# Reshaping a minibinder against a bacterial ASCH domain

The binder covers a surface of a bacterial ASCH domain-containing protein where strands, short helices and loops meet. Arginines and lysines lie among hydrophobic side chains here, and the 65-residue minibinder meets them with two helices and its C-terminal end.

Target sequence: MPLHKILLRSRPFNAIKNGTKTVEVRANKKVGRLDYAQVAEGDYMVFINQETGKSVKCLVERVTLYKDVKSLLLAEGVENTLSSGGDLEAGIKSIESITDYKKVIANKGVFAYRIKLIV

Starting binder sequence: QSERNEEMEDRLEKQEDEFEEEYERLVEAYDNGDIDSEELRQFIKRYDAFLFKYEVFEASLIGDI

Here is the predicted structure of the unmutated complex.
């Protein structure tokens, strides 16, 4: 089973670790050696808190490609997806504000990974 | 800030392309006997270091979502 290492800031990392964030979001793009289109169900994601070096391992239970952020957040749930605590509109803005995301998502879509923490 | 981030992303993408091109050249040179495994290994070490910096930058762009 492939294992994908992903660096995170503390807030999303802690939300995954405490179980409130069960969905990870990435635009359909390649960043370095990680092509988000190559992450499959049954793969593992190891999230690394870049500020502390701590990590958690998750099983990728589901991979869904959405045409836009609104569709993703409506289907997966804002509170399951984002650590920010905002509403749908705030969630759309936060994701679309990520550099390159609005353009890439419009062209190639955005992935939702449903993840299960492995203790 | 988004303009500077976009510019940095473009620079990183270009630099990654350059690493990939050089990797291909060095693999061919190694296969032809023009360089040894140590030269290729040192390049791979630099390429891995670059990829880590790129991943750190991506994490900063993703931010607190």
């Amino acid at each position: 089973m492939p294992l994908h290492k992903i660096l995170l800031r503390s807030r999303p990392f802690n939300a995954i670790k405490n179980g409130t964030k069960t969905v990870e979001v990435r635009a359909n793009k390649k960043v370095g050696r990680l092509d988000y289109a190559q992450v499959a169900e049954g793969d593992y994601m190891v999230f690394i808190n870049q500020e502390t070096g701590k990590s958690v391992k998750c099983l990728v239970e589901r991979v869904t490609l959405y045409k836009d952020v609104k569709s993703l957040l409506l289907a997966e749930g804002v509170e399951n997806t984002l650590s920010s605590g905002g509403d749908l509109e705030a969630g759309i803005k936060s994701i679309e504000s990520i550099t390159d995301y609005k353009k890439v998502i419009a062209n190639k879509g955005v992935f939702a990974y449903r993840i299960k923490l492995i203790v | 800030q988004s303009e500077r981030n976009e510019e940095m992303e473009d620079r990183l993408e270009k630099q990654e392309d350059e690493f990939e091109e050089e990797y291909e050249r060095l693999v061919e040179a190694y296969d032809n006997g023009d360089i040894d495994s140590e030269e290729l290994r040192q390049f791979i070490k630099r390429y891995d270091a670059f990829l880590f910096k790129y991943e750190v930058f991506e994490a900063s762009l993703i931010g607190d979502i």

At the start, the binder's first helix faces the target's Lys29, Lys30, Thr99 and Asp100. Its second helix runs past target Arg33, Val31, Leu7 and Arg26, ending near Ser83 and Ile98. Substituted residues always belong to the binder, and the partners they touch belong to the target.

Nothing here is measured in a lab: the structures are computed, and each effect is judged by a prediction model's score for the interface.

## Trial 1: Positions 16, 55 and 56

Glu16 changes to Gln, Glu55 to Phe and Val56 to Ser. Glu16 pairs with target Lys30 and rests on Gly32, Glu55 only grazes Leu7, and Val56 packs against Leu7.

The trio is predicted to strengthen binding and becomes the running best. Gln16 keeps Gly32 but loses the salt bridge, Ser56 makes little contact, and Phe55 settles on target Val31 and Leu34. Covering hydrophobic surface with a ring plausibly helps, though no substitution is isolated.

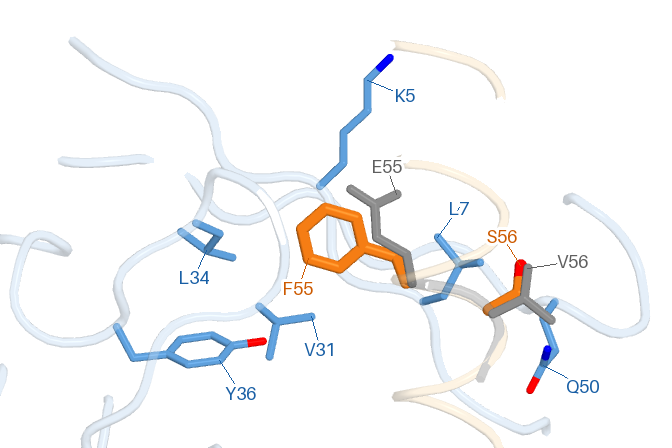
Glu55 to Phe and Val56 to Ser near Leu7, Val31 and Leu34, with old side chains gray, new ones orange and target residues blue. The close-ups each come from a single predicted structure, whose polar contacts are dashed; only those that persist from model to model count as bonds in the text.

## Trial 2: Position 61

Leu61, which lies against target Thr99, changes to Trp.

By the score, this is inferior to the running best and is dropped. Trp61 leans on target Arg9 and the pose shifts, breaking binder Glu9's salt bridge to Lys29. The indole may not fit leucine's place.

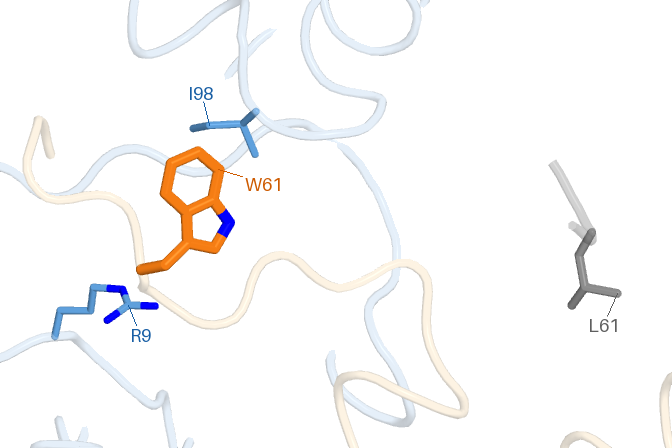
Leu61 to Trp near target Arg9 and Ile98, with the old binder laid onto the new pose.

## Trial 3: Position 61

The same Leu61, on target Thr99, changes to Thr.

Binding is predicted to weaken, so leucine stays. Thr61 only brushes target Arg9 and Ile98, and the pose shifts much as before. Since larger and smaller side chains both fall short, leucine's shape probably helps seat the binder.

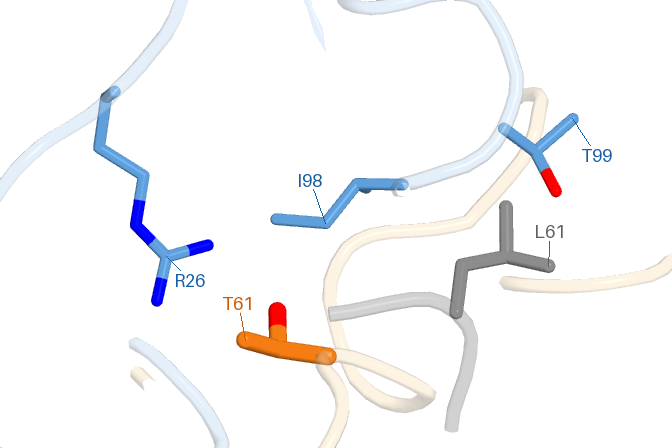
Leu61 to Thr near target Arg26, Ile98 and Thr99.

## Trial 4: Positions 59, 61 and 63

Ala59 changes to Val, Leu61 to Ile and Gly63 to Glu. Ala59 sits on target Leu7, Leu61 on Thr99, and Gly63 skims Arg9 and Pro12.

The variant is far inferior by the score and is discarded. The model cannot place it reliably, so its contacts are unknown. Two new beta-branched residues could strain the helix or crowd the interface.

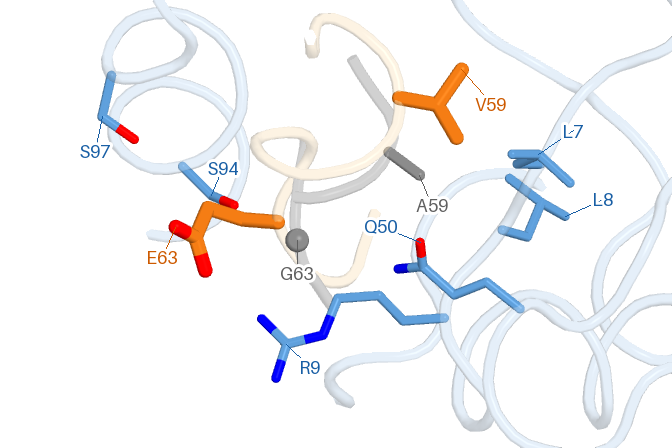
Ala59 to Val and Gly63 to Glu near target Leu7, Leu8 and Arg9.

## Trial 5: Position 64

Asp64 changes to Asn. It rests on target Arg11, and its backbone hydrogen-bonds to Arg11 and Ser83.

The score is essentially unchanged, and the running best stands. Asn64 keeps all these contacts, suggesting that the negative charge contributes little here.

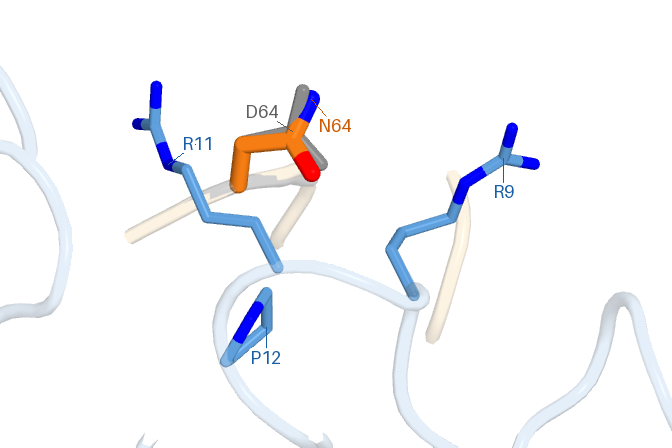
Asp64 to Asn beside target Arg9, Arg11 and Pro12.

## Trial 6: Positions 6, 23 and 59

Glu6 changes to Asp, Tyr23 to Phe and Ala59 to Ser. Glu6 lies near the like-charged target Asp100, Tyr23 grazes Arg33, and Ala59 contacts Leu7.

Predicted binding weakens sharply, and the set is rejected. No dependable pose emerges. A hydroxyl against hydrophobic Leu7 could be costly, but the other substitutions may share the blame.

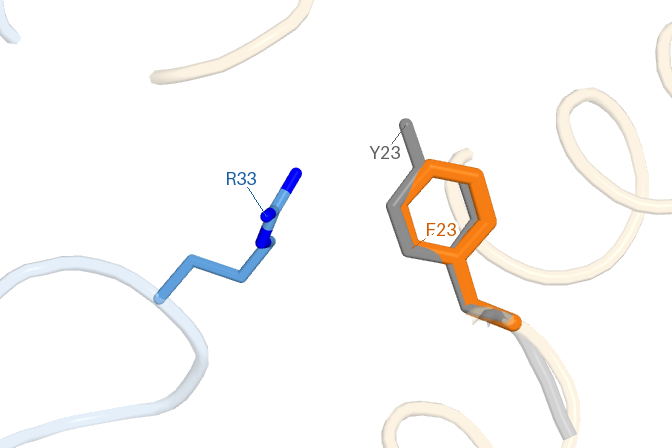
Tyr23 to Phe near target Arg33, with the variant laid onto the earlier design's pose.

## Trial 7: Position 51

Leu51, which packs against target Gly32 and Arg33, changes to Glu.

This single substitution is superior by the score and enters the running best. Glu51 still lies along target Arg33, now adding a salt bridge and a hydrogen bond to its backbone. Binder Asp48 also pairs with that arginine, while Glu20 lets go. Glutamate probably suits the site because its methylenes can pack while its carboxylate makes polar contacts unavailable to leucine.

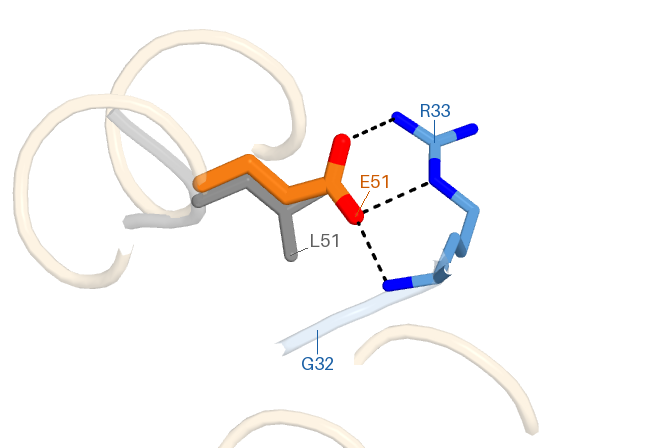
Leu51 to Glu beside target Gly32 and Arg33.

## Trial 8: Positions 9, 16 and 51

Glu9 changes to Ile, Gln16 to Met and Glu51 to Arg. Glu9 pairs with target Lys29 near Asp100, Gln16 rests on Gly32, and Glu51 engages Arg33.

The result is far inferior by the score and is set aside. Ile9 packs on target Thr99 and Asp100, and Met16 on Val31, but Arg51 finds no stable partner. Binder Tyr47 and Asp48 also lose Arg33. Charge repulsion at that arginine is a likely contributor.

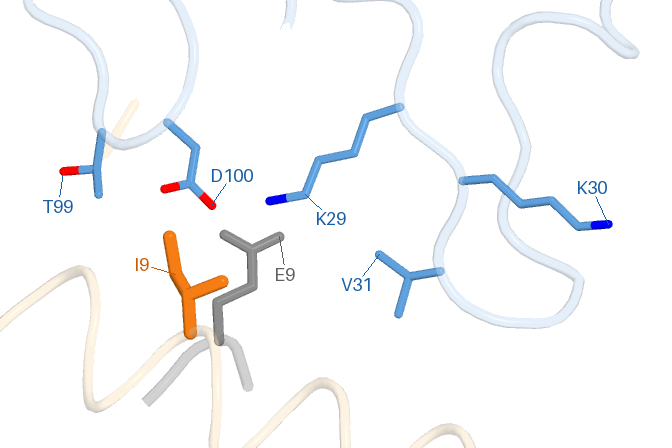
Glu9 to Ile near target Lys29, Thr99 and Asp100.

## Trial 9: Position 13

Glu13, which has no consistent target contact in the running best, changes to Asp.

The model predicts weaker binding, so glutamate remains. Asp13 has no steady partner either, and the contacts do not explain the result. Aspartate's lower helix propensity is one possibility.

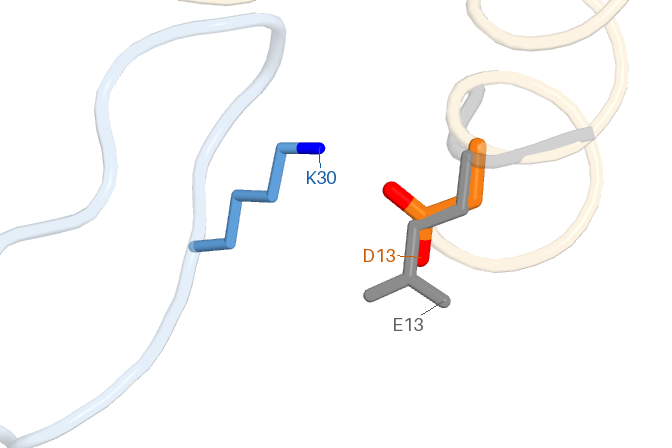
Glu13 to Asp near target Lys30.

## Trial 10: Positions 9, 59 and 65

Glu9 changes to Asn, Ala59 to Leu and Ile65 to Lys. Glu9 pairs with target Lys29 and Ala59 contacts Leu7. Ile65 packs against Leu82 and Ser94 and hydrogen-bonds to Ser83 through its backbone.

A large weakening of binding is predicted, and none is kept. The pose becomes uncertain. A lost salt bridge, crowding at Leu7 or a charge in place of isoleucine could each contribute.

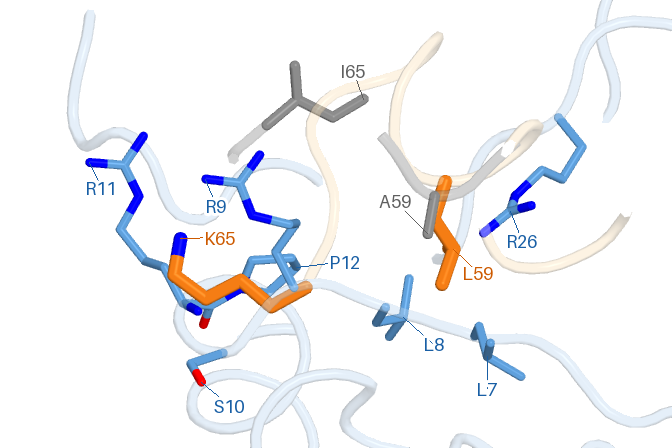
Ile65 to Lys and Ala59 to Leu near target Leu7, Arg11 and Arg26, with the variant laid onto the earlier design's pose.

## Trial 11: Positions 6, 20 and 55

Glu6 changes to Ile, Glu20 to Arg and Phe55 to Tyr. Glu6 is near target Asp100, Glu20 brushes Arg33, and Phe55 covers Leu7, Val31 and Leu34.

The running best stays, as this variant is inferior by the score. Ile6 only grazes target Thr99, Arg20 has no steady partner, and Tyr55 loses Leu7. Reduced packing and a positive charge near a basic loop are both plausible costs.

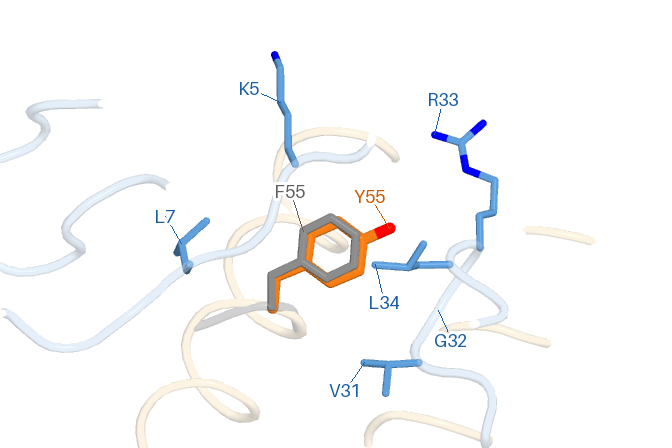
Phe55 to Tyr among target Leu7, Val31 and Leu34.

## Trial 12: Positions 5, 47 and 55

Asn5 changes to Asp, Tyr47 to Asp and Phe55 to Tyr. Asn5 hydrogen-bonds to target Thr99, Tyr47 lies on Arg33, and Phe55 covers Leu7, Val31 and Leu34.

These are predicted to weaken binding and are dropped. Asp5 keeps Thr99. Asp47 pairs with target Arg33 and Tyr55 bonds to its backbone, but binder Asp48 and Glu51 each lose a bond there. Tyr55 also leaves Val31 and Leu34. The new polar contacts seem merely to replace existing ones, at the expense of packing.

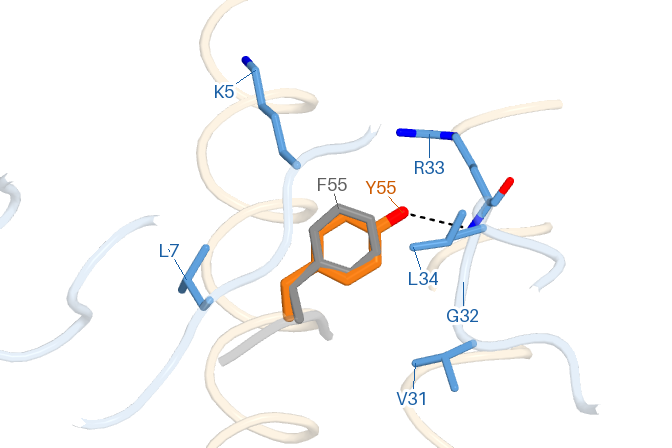
Phe55 to Tyr near target Leu7, Val31, Arg33 and Leu34.

## Trial 13: Positions 38 and 63

Glu38 changes to Ala and Gly63 to Asp. Glu38 has no steady target contact, and Gly63 skims target Arg9 and Pro12.

The pair is level by the score and is not adopted. Ala38 remains without a partner, while Asp63 packs on target Arg9 and bonds to Arg11 through its backbone. Binder Asp64 loses a salt bridge to Arg9, perhaps cancelling the gain.

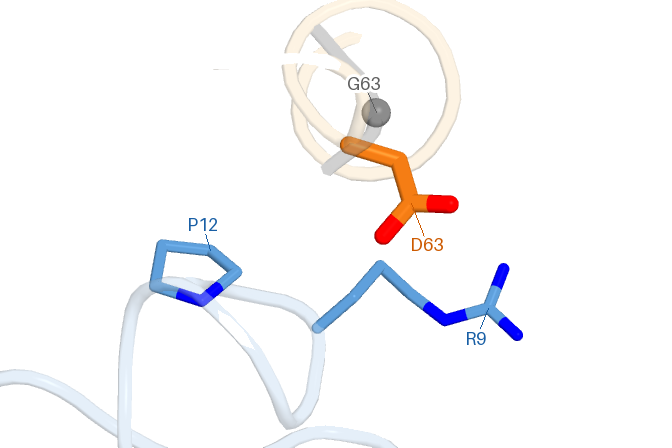
Gly63 to Asp beside target Arg9 and Pro12.

## Trial 14: Positions 20, 62 and 63

Glu20 changes to Asp, Ile62 to Leu and Gly63 to Asp. Glu20 brushes target Arg33, Ile62 packs against Arg26 and Ile98, and Gly63 skims Arg9 and Pro12.

Stronger binding is predicted, making this the running best. Asp20 forms a salt bridge with target Lys30, Leu62 keeps isoleucine's partners, and Asp63 repeats its contacts from trial 13. Since Asp63 brought no net gain there, the benefit may depend on Asp20, Leu62 or the combination.

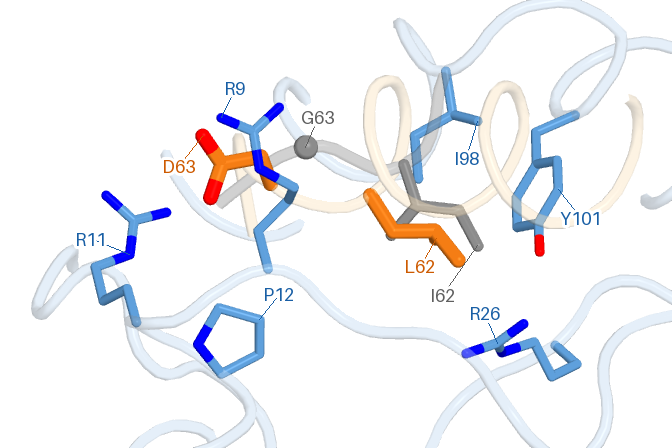
Ile62 to Leu and Gly63 to Asp near target Arg9, Arg11, Arg26 and Ile98.

## Trial 15: Positions 54 and 59

Tyr54 changes to Glu and Ala59 to Val. Tyr54 lies against target Val31, and Ala59 against Leu7 and Leu8.

By the score the pair is far inferior, and it is rejected. No trustworthy pose remains. Every variant replacing Ala59 has ended this way, hinting at a tight nonpolar fit, although losing the Tyr54 ring could also matter.

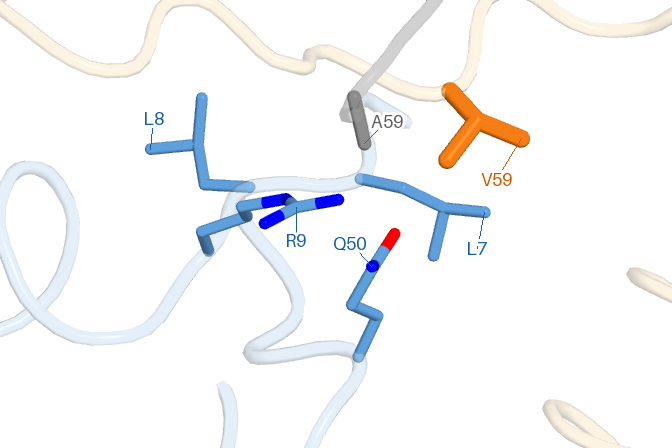
Ala59 to Val beside target Leu7, Leu8 and Arg9.

## Trial 16: Positions 13, 52 and 63

Glu13 changes to Ala, Phe52 to Ile and Asp63 to Gly. Glu13 is near target Asp100, Phe52 packs on Leu7, and Asp63 contacts Arg9 and Arg11.

The combination is predicted to weaken binding and is not kept. Ala13 has no steady partner, Ile52 hardly reaches target Leu7, and Gly63 only skims Arg9 and Pro12. Thinner contact at two sites may explain the loss.

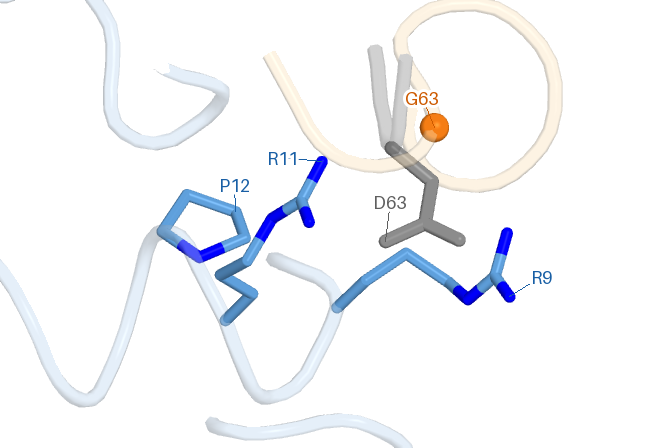
Asp63 to Gly beside target Arg9, Arg11 and Pro12.

## Trial 17: Positions 60 and 64

Ser60 changes to Tyr and Asp64 to Lys. Ser60 grazes target Arg9 and Gln50, and Asp64's backbone bonds to Arg11.

The pair proves superior by the score and becomes the running best. Tyr60 still makes only glancing contact. Lys64 gives up the Arg11 bond and packs on target Ile98, while binder Asp63 gains a salt bridge to Arg11. That rearrangement may be the benefit, though neither substitution is tested alone.

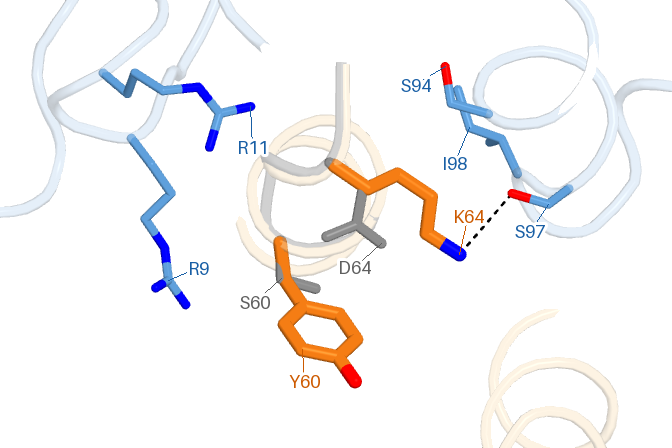
Asp64 to Lys and Ser60 to Tyr near target Arg9, Arg11 and Ile98.

## Trial 18: Positions 6, 13 and 65

Glu6 changes to Gln, Glu13 to Leu and Ile65 to Leu. Glu6 grazes target Thr99 and Glu13 is near Asp100. Ile65 packs among Leu82, Ser94, Ile95 and Ile98, with backbone bonds to Ser83 and Ser84.

Predicted binding is about the same, so the running best holds. Gln6 hydrogen-bonds to target Asp100 and Leu13 removes a like charge near it. However, Leu65 loses Ser94 and Ser84, and binder Asp63 loses its salt bridge. These effects may balance.

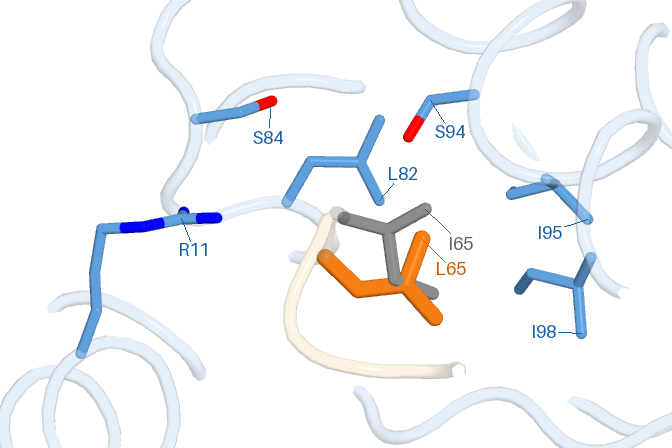
Ile65 to Leu among target Leu82, Ser94, Ile95 and Ile98.

## Trial 19: Positions 5 and 65

Asn5 changes to Asp and Ile65 to Leu. Asn5 now only brushes target Thr99, and Ile65 occupies the site around Leu82 and Ile95.

This variant is inferior by the score and is dropped. Asp5 still brushes Thr99 and Leu65 keeps all of isoleucine's partners, so the contacts offer no clear explanation.

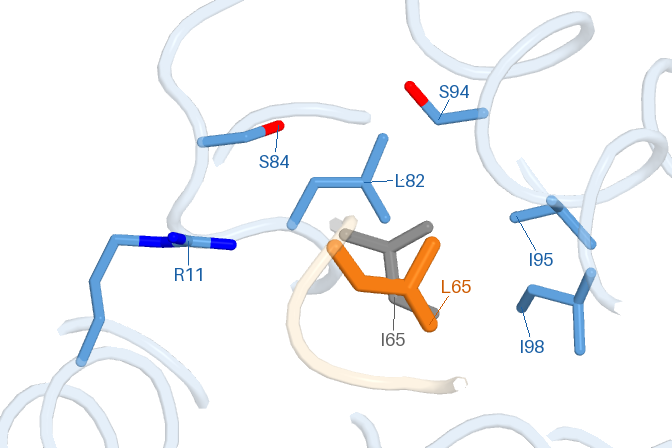
Ile65 to Leu near target Leu82, Ser84, Ile95 and Ile98.

## What this target wants

The overall best design comes from trial 17 and also carries the substitutions from trials 1, 7 and 14. It is far superior to the start by the score, with a confidently predicted interface.

Final binder sequence: QSERNEEMEDRLEKQQDEFDEEYERLVEAYDNGDIDSEELRQFIKRYDAFEFKYFSFEAYLLDKI

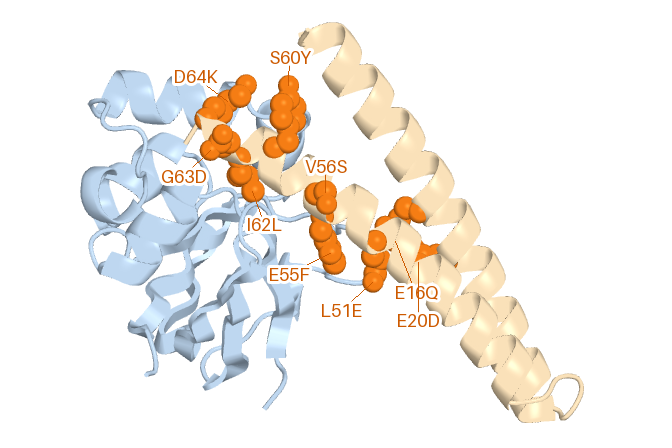
The final complex, with the target pale blue, the binder pale orange and side chains that differ from the start shown as orange spheres.

The predictions favor a hydrophobic face on the binder's second helix: Phe52, Tyr54 and Phe55 over target Leu7, Val31 and Leu34, with small Ala59 against Leu7 and Leu8. Further along, they favor Leu61 and Leu62 around target Ile98, and aliphatic Ile65 by Leu82 and Ile95, its backbone bonded to Ser83 and Ser84.

Around this face, the favored design matches acids to basic target residues. Binder Glu51, the clearest individual gain, joins Asp48 at Arg33. Glu9 pairs with Lys29, Asp20 with Lys30, Glu58 with Arg26 and Asp63 with Arg11. Position 64 needs no acid, and its lysine packs on target Ile98.

The predictions argue directly against Trp or Thr at binder position 61 and Asp at 13. Less certainly, because these were tried only in combinations, they disfavor replacing Ala59, adding a hydroxyl to Phe55, and placing positive charges at 20, 51 or 65.